Substitutions in a nanobody against a Crocinitomicaceae DUF4347 protein

The starting design is a nanobody that lies with its framework against strands of a DUF4347 domain-containing protein from Crocinitomicaceae, and its CDR2 on an acidic loop. All structures and binding effects here are computed predictions, and experiments might show otherwise.

Target sequence: MKIEIIYVIEDNKFGKAITEWAEDKRIQVVPTNQKKDDLSELVDGVVLFHENHNFSKDDNEMQEEMSSSNIAVHKVDINGTLAATNSNFNMWLDRNRPQSLLILGDDEVAKNGNLESFLKGIEN

Starting nanobody: DVQLVESGGGLVQPGGSLRLSCAASGFTMKSHPLGWFRQAPGKEREFIGAITRTSSKTFYAISEKGRFTISRDNSKNTLYLQMNSLRPEDTAVYYCAKLFPGRLARRERLNYWGQGTLVTVSS

The two are predicted to dock like this:
């Protein structure tokens, strides 16, 4: 099963970067200004990008609520070893086979030069 | 038995508008998230948008650029898709779907689909 739908937070540099990547892969993107309750009805996975375990309060609360609702959560340290972080993410995709994902990250991740390299390694 | 029957498709000129309906039976629409999809000939299925059960909030693929509006009338157990500014690229069979929340076990995340209604946008 392939990722078909990606939800991003609108008006967010990280969300814009994900949107550009997803459109290149012909994955439908849904911008949203909703953080939690309604998205738990619509997503079957959450991916949280961070730098060195630095999570925004809002993103951390979102992933905790999704996890308590039995929605699969994966965290990506964008400063991790590229080969390892890509392998772990691709294994998580294979194991969980999400169709609709919420993908979260902040402006610092969006500015991080490793993000583009990581996204190129995603196997969908 | 869950059944979804789409209607309202037809031939429309570019720039025109069309409203699709999806009549549901065998379940109560307000108890489930619902969505619209389409499939053009020779292409994979494409997500258009969804409406949530708890707050009736709507979400749309960015590619639609505000041209489409999802609504429902729970008293009639009917879902709607209003399509404006139609283009030849919108030619497809349109399907409504009963969606399962992401909290369900993966084998139980089956969407229920109607037979579809054909929309043709041509001069």
């Amino acid at each position: 099963m392939k990722i078909e739908i990606i939800y991003v937070i609108e008006d967010n540099k990280f969300g814009k970067a994900i949107t550009e990547w997803a459109e290149d892969k012909r994955i439908q993107v849904v911008p949203t200004n909703q953080k939690k309750d309604d998205l738990s009805e619509l997503v079957d996975g959450v991916v949280l990008f961070h730098e060195n375990h630095n999570f925004s309060k809002d993103d951390n609360e979102m992933q905790e609520e999704m996890s308590s609702s039995n929605i699969a959560v994966h965290k990506v340290d964008i400063n991790g070893t590229l080969a390892a972080t890509n392998s772990n993410f691709n294994m998580w995709l294979d194991r969980n086979r999400p169709q609709s994902l919420l993908i979260l990250g902040d402006d610092e991740v969006a500015k991080n030069g490793n993000l583009e390299s990581f996204l190129k390694g995603i196997e969908n | 038995d869950v059944q979804l029957v789409e209607s309202g498709g037809g031939l429309v000129q570019p720039g025109g508008s069309l409203r699709l309906s999806c009549a549901a039976s065998g379940f109560t629409m307000k108890s489930h998230p619902l969505g619209w999809f389409r499939q053009a000939p020779g292409k994979e299925r494409e997500f258009i948008g969804a409406i949530t059960r708890t707050s009736s909030k709507t979400f749309y693929a960015i590619s639609e650029k505000g041209r489409f509006t999802i609504s429902r009338d729970n008293s009639k157990n009917t879902l709607y898709l209003q399509m404006n500014s139609l283009r030849p690229e919108d030619t497809a069979v349109y399907y409504c779907a009963k969606l399962f929340p992401g909290r369900l076990a993966r084998r139980e995340r089956l969407n229920y689909w109607g037979q579809g209604t054909l929309v043709t946008v041509s001069s």

Numbering runs sequentially along each chain, without an antibody scheme. Framework F47 rests on target I5, Q28 and V30, while binder I62 pairs backbones with target V29. CDR2 covers target D38, E41 and L42, and CDR3 reaches target R97. Each mutant derives from and is compared with the reference, the best design so far. All substitutions are in the binder.

The first mutant combines T52R and R103N. T52 in CDR2 sits against target D38 and L42, while R103 in CDR3 grazes target S69, N70 and I71. The pair is predicted to weaken binding greatly, and no reliable pose emerges. Arginine may be too large for the threonine's place, though the two substitutions cannot be separated.

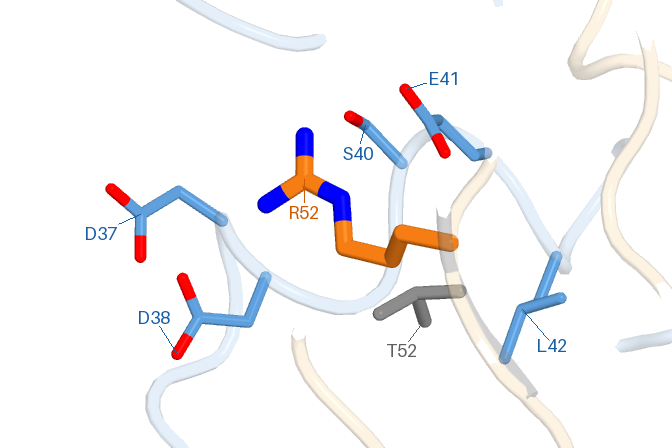
T52R is shown near target D38, E41 and L42, with the old side chain gray, the new one orange and target residues blue. Only one of the repeated predictions is pictured each time, with dashes for its possible hydrogen bonds; only those that persist from model to model count as bonds in the text.

T52Y puts a ring at the position facing target D38 and L42, and T54K replaces a CDR2 threonine hydrogen-bonded to target E41 through both backbone and side chain. The result is a large predicted loss. Again the nanobody cannot be placed with confidence, perhaps because bulkier residues crowd the acidic loop.

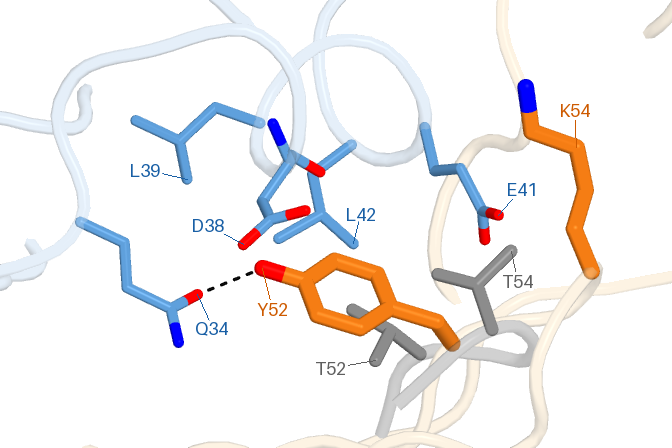
T52Y and T54K appear beside target D38, E41 and L42.

T54Y is joined by R106D and R109E in CDR3. T54 bonds to target E41, R106 brushes target N96 and R97, and R109 hydrogen-bonds to the backbone of R97. This mutant is expected to hurt binding. Y54 hardly reaches E41 and neither acidic residue holds a contact, although binder R53 and K57 gain salt bridges to target E41 and D38. The lost hydrogen bonds may outweigh these new pairings.

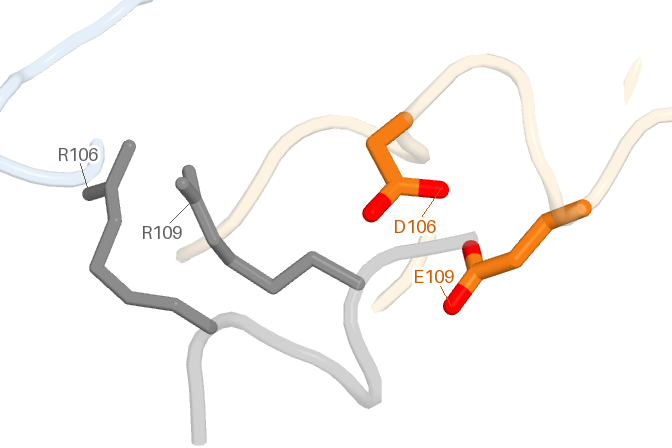
R106D and R109E are shown with the old binder laid onto the new pose.

The next mutant carries K57R, R103H and R109Y. K57 in CDR2 lies against target Q34 and D38, R103 makes only glancing contact, and R109 holds the backbone of target R97. Binding is predicted to weaken. R57 keeps only D38, H103 and Y109 have no lasting partner, and framework F47 and S63 lose target Q28. Tyrosine probably cannot reproduce the arginine's hydrogen bond at 109, but the other substitutions may contribute.

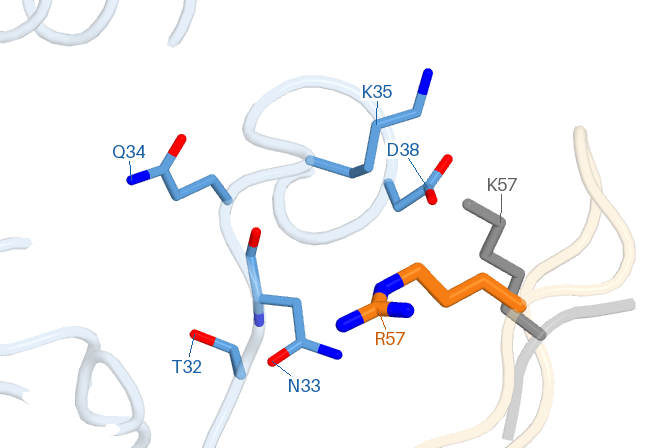
K57R is drawn with target Q34, K35 and D38.

P33M and T54L alter two residues that meet target E41, the CDR1 proline by packing and the threonine by hydrogen bonding. Together they are expected to hurt severely. With no dependable pose, one can only infer that larger nonpolar side chains suit the surroundings of this carboxylate poorly.

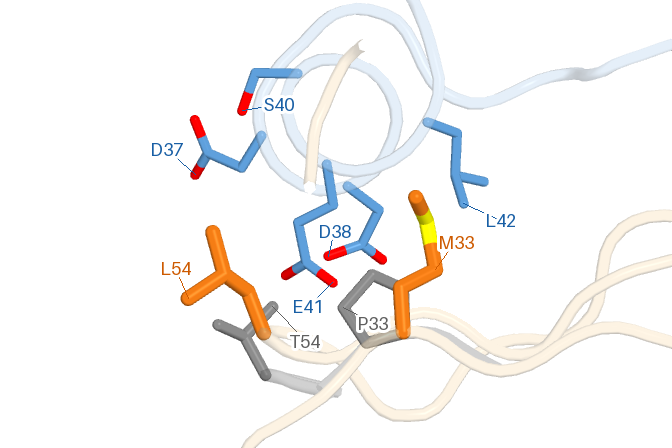
T54L and P33M are laid onto the earlier design's pose, near target D38, E41 and L42.

T54S and K57S place serines where threonine bonds to target E41 and lysine rests on target Q34 and D38. Predicted binding is essentially unchanged, and the starting design remains the reference. S54 gives up the bonds to E41, and framework S63 its bond to target Q28, but S57 hydrogen-bonds to D38 and binder R53 forms a salt bridge with E41. The bonds of T54 thus seem replaceable when the side chain stays small and neighbours compensate.

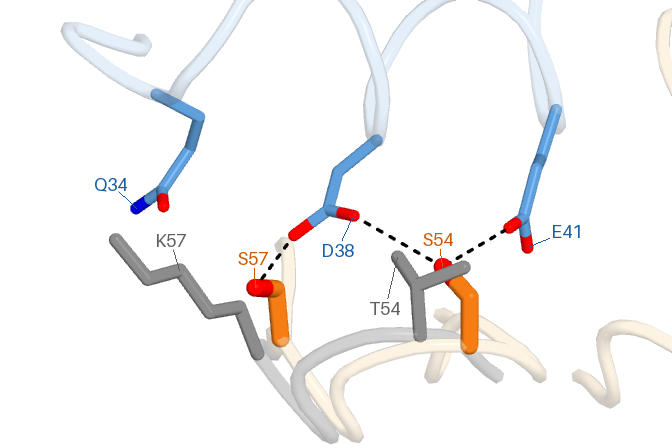
K57S and T54S are shown with target Q34, D38 and E41.

L99K, G102P and A105S all fall in CDR3. L99 grazes target L42, G102 lies loosely along the acidic loop and target N70 and I71, and A105 has no stable contact. The combination brings a predicted gain and becomes the reference. K99 only brushes target I5, P102 brushes target S40, V43 and D44, and S105 remains free, so the contacts do not explain the result. Proline may stiffen CDR3, and lysine may complement the negative charge nearby.

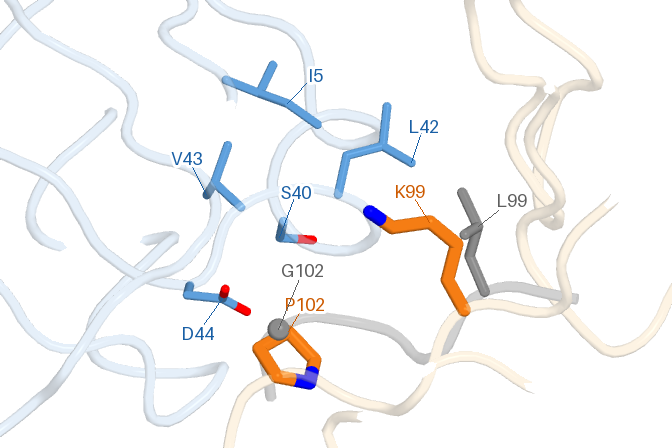
G102P and L99K appear near target I5, L42, V43 and D44.

L104G and E108R change two CDR3 residues that make no persistent contact with the target. The predicted effect is neutral, and neither is kept. G104 grazes target N70, while R108 comes close to the like charge of target R97. Binder R109 gains a hydrogen bond to the backbone of target V43, and binder F59 leaves target D38. These small gains and costs may cancel.

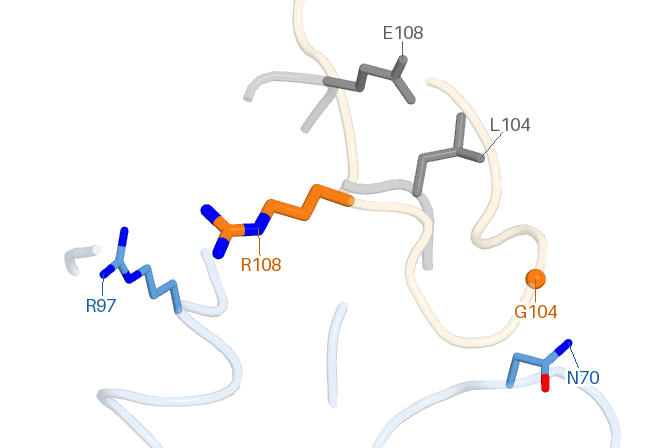
L104G and E108R are shown near target N70 and R97, with the old binder laid onto the new pose.

P33I, S55K and R106H span all three CDRs. P33 rests on target E41, S55 hydrogen-bonds to target D38, and R106 now sits near the positive charge of target R97. A predicted loss follows. I33 covers target E41 and L42, but K55 and H106 find no steady partner. Despite new salt bridges from binder R53 and K57, binder T54 loses its backbone bond to E41, and F59 loses target Y7 and D38. The larger residues at 33 and 55 may unseat CDR2.

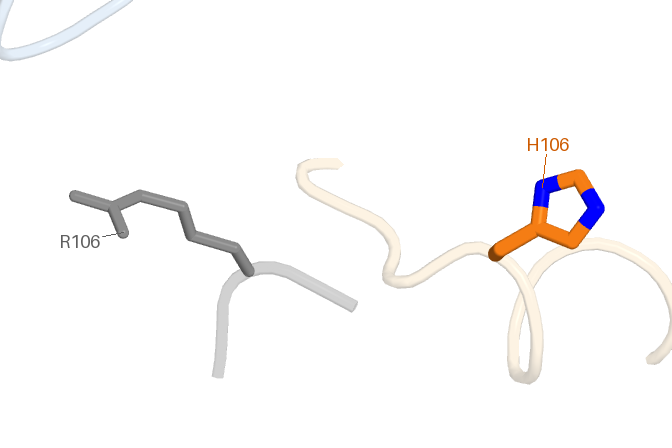
R106H is shown with the old binder laid onto the new pose.

T52Y and T54K now recur on the reference with the altered CDR3. As before, T52 lies against target D38 and L42, and T54 bonds to target E41. The pair is predicted to weaken binding. This time a pose forms, but it is shifted. Y52 rests on D38, E41 and L42 and bonds to the D38 backbone, while K54 keeps only the backbone bond to E41. Framework E44 gains a salt bridge to target R26, but F47 loses target Q28 and V30. Making room for bulk in CDR2 apparently costs framework packing.

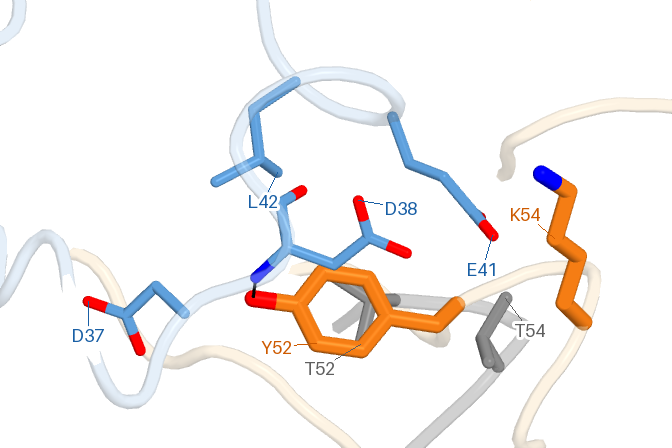
T52Y and T54K are drawn with target D37, D38, E41 and L42.

R106P and L110F replace the CDR3 arginine near target R97 and a leucine with no regular contact. This mutant is predicted to strengthen binding and becomes the reference. F110 packs against target I5 and Q99 and hydrogen-bonds to Q99 through its backbone, while P106 grazes target N70. Binder K99 now lies on target L42 and forms a salt bridge with target D44. The aromatic ring plausibly anchors CDR3 on a surface that leucine misses, and proline may ease charge repulsion, but their shares are unknown.

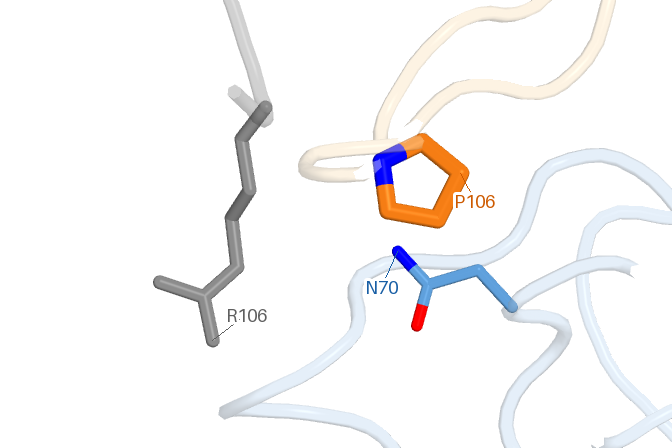
R106P is shown near target N70, with the old binder laid onto the new pose.

R53K, R107L and E108K come together. R53 bonds through its backbone to target E41, R107 bonds to the backbone of target N96, and E108 skims target D44. Little change in binding is predicted, so the reference stands. K53 retains the backbone bond and leans on E41, L107 loses contact, and K108 still only skims D44. The bond from R107 therefore looks dispensable, unless the other substitutions offset its loss.

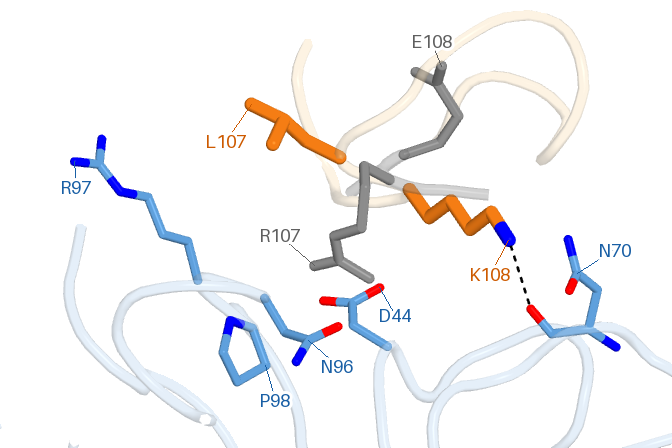
E108K and R107L appear with target D44, N96 and R97.

K99Y and R109E act on two basic CDR3 residues. K99 engages target L42 and D44, while R109 lies on target M1 and Q99 and bonds to the R97 backbone. The predicted loss is large. The pose moves, and although Y99 packs against target I5 and L42 and hydrogen-bonds to the L42 backbone and target S100, the salt bridge is gone. E109 holds no contact, and binder F110 leaves I5. The new bonds apparently cannot replace what the two basic side chains provide.

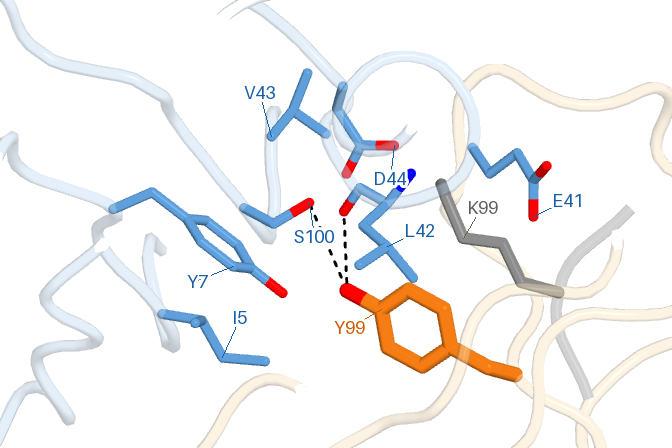
K99Y is drawn among target I5, L42, D44 and S100.

K99I and R109W put hydrophobic residues in place of the lysine paired with target D44 and the arginine bonded to target R97. They are expected to hurt binding greatly. I99 scarcely reaches target L42, and W109 keeps only the packing against target Q99. Binder F110 again loses target I5, and framework E44 loses a salt bridge to target K2. Nonpolar bulk seems a poor exchange for these polar contacts, though neither position is tested alone.

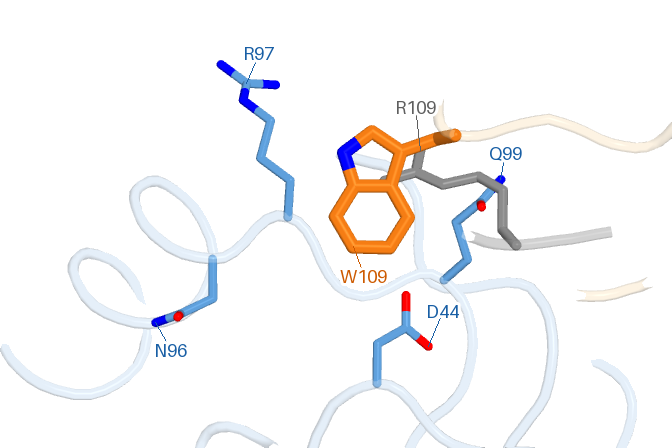
R109W is shown near target D44, R97 and Q99, with the old binder laid onto the new pose.

R53P, R107S and F110D replace residues that respectively bond to target E41, bond to target N96, and cover target I5 and Q99. The mutant is predicted to weaken binding. P53 rests on E41 without the hydrogen bond, as fits a residue with no backbone amide hydrogen, and S107 and D110 have no stable contacts. Other CDR3 residues pick up some packing, but binder P33 and A50 lose target E41 and L42. A short, charged aspartate is probably ill suited to the nonpolar I5, although the proline may share the cost.

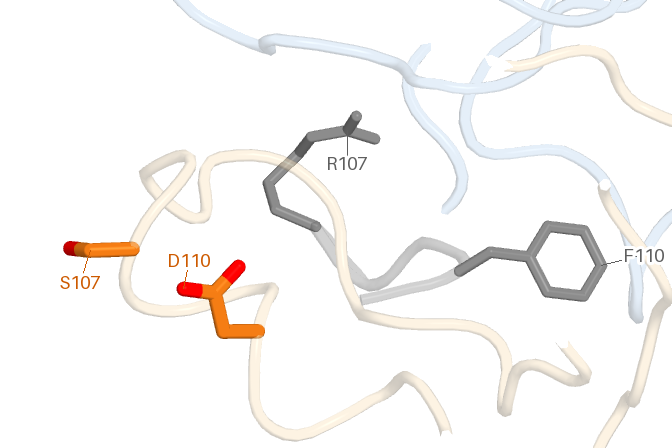
F110D and R107S are shown with the old binder laid onto the new pose.

The best design overall carries L99K, G102P, A105S, R106P and L110F, all in CDR3. It represents a large predicted gain over the start, and its interface is modelled with confidence.

Final nanobody: DVQLVESGGGLVQPGGSLRLSCAASGFTMKSHPLGWFRQAPGKEREFIGAITRTSSKTFYAISEKGRFTISRDNSKNTLYLQMNSLRPEDTAVYYCAKKFPPRLSPRERFNYWGQGTLVTVSS

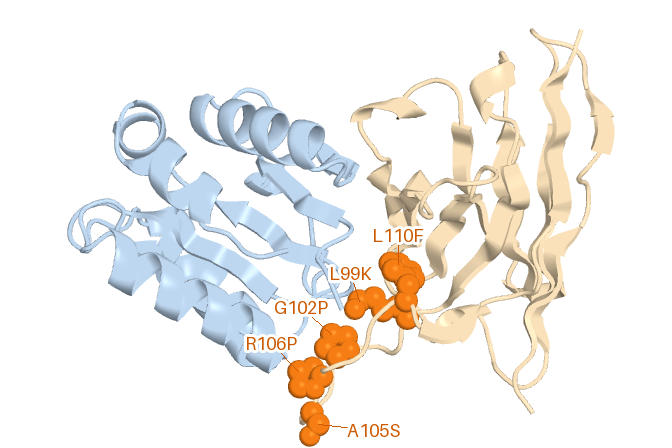
The whole final complex is shown with the target pale blue, the binder pale orange and the side chains that differ from the start as orange spheres.

The predictions favor a binder that holds this target in three places. On the strands, binder F37 and F47 cover target I5, binder F59 spans target Y7, V30 and L42, and binder I62 pairs backbones with target V29. Beside them, binder E44 and R45 form salt bridges with target K2 and E4. None of these positions is varied, so the case for their aromatic and charged side chains rests on the modelled contacts alone.

Around target E41 and L42, the predictions favor small residues at binder 33, 52, 54 and 55, and a backbone at 53 that can donate a hydrogen bond. Every mutant that enlarges one of the four small residues is a predicted loss, even when it offers positive charge to the acidic loop.

In CDR3, they favor lysine at 99 for target D44, arginine at 109 for the backbone of target R97, and phenylalanine at 110 for target I5 and Q99. Prolines at 102 and 106 accompany the predicted gains, and positions 104, 107 and 108 appear tolerant. Since the substitutions always come in groups, these assignments are inferences. The changes to avoid, as predicted, are bulk at 52 and 54, loss of the basic side chains at 99 and 109, and an acidic residue at 110.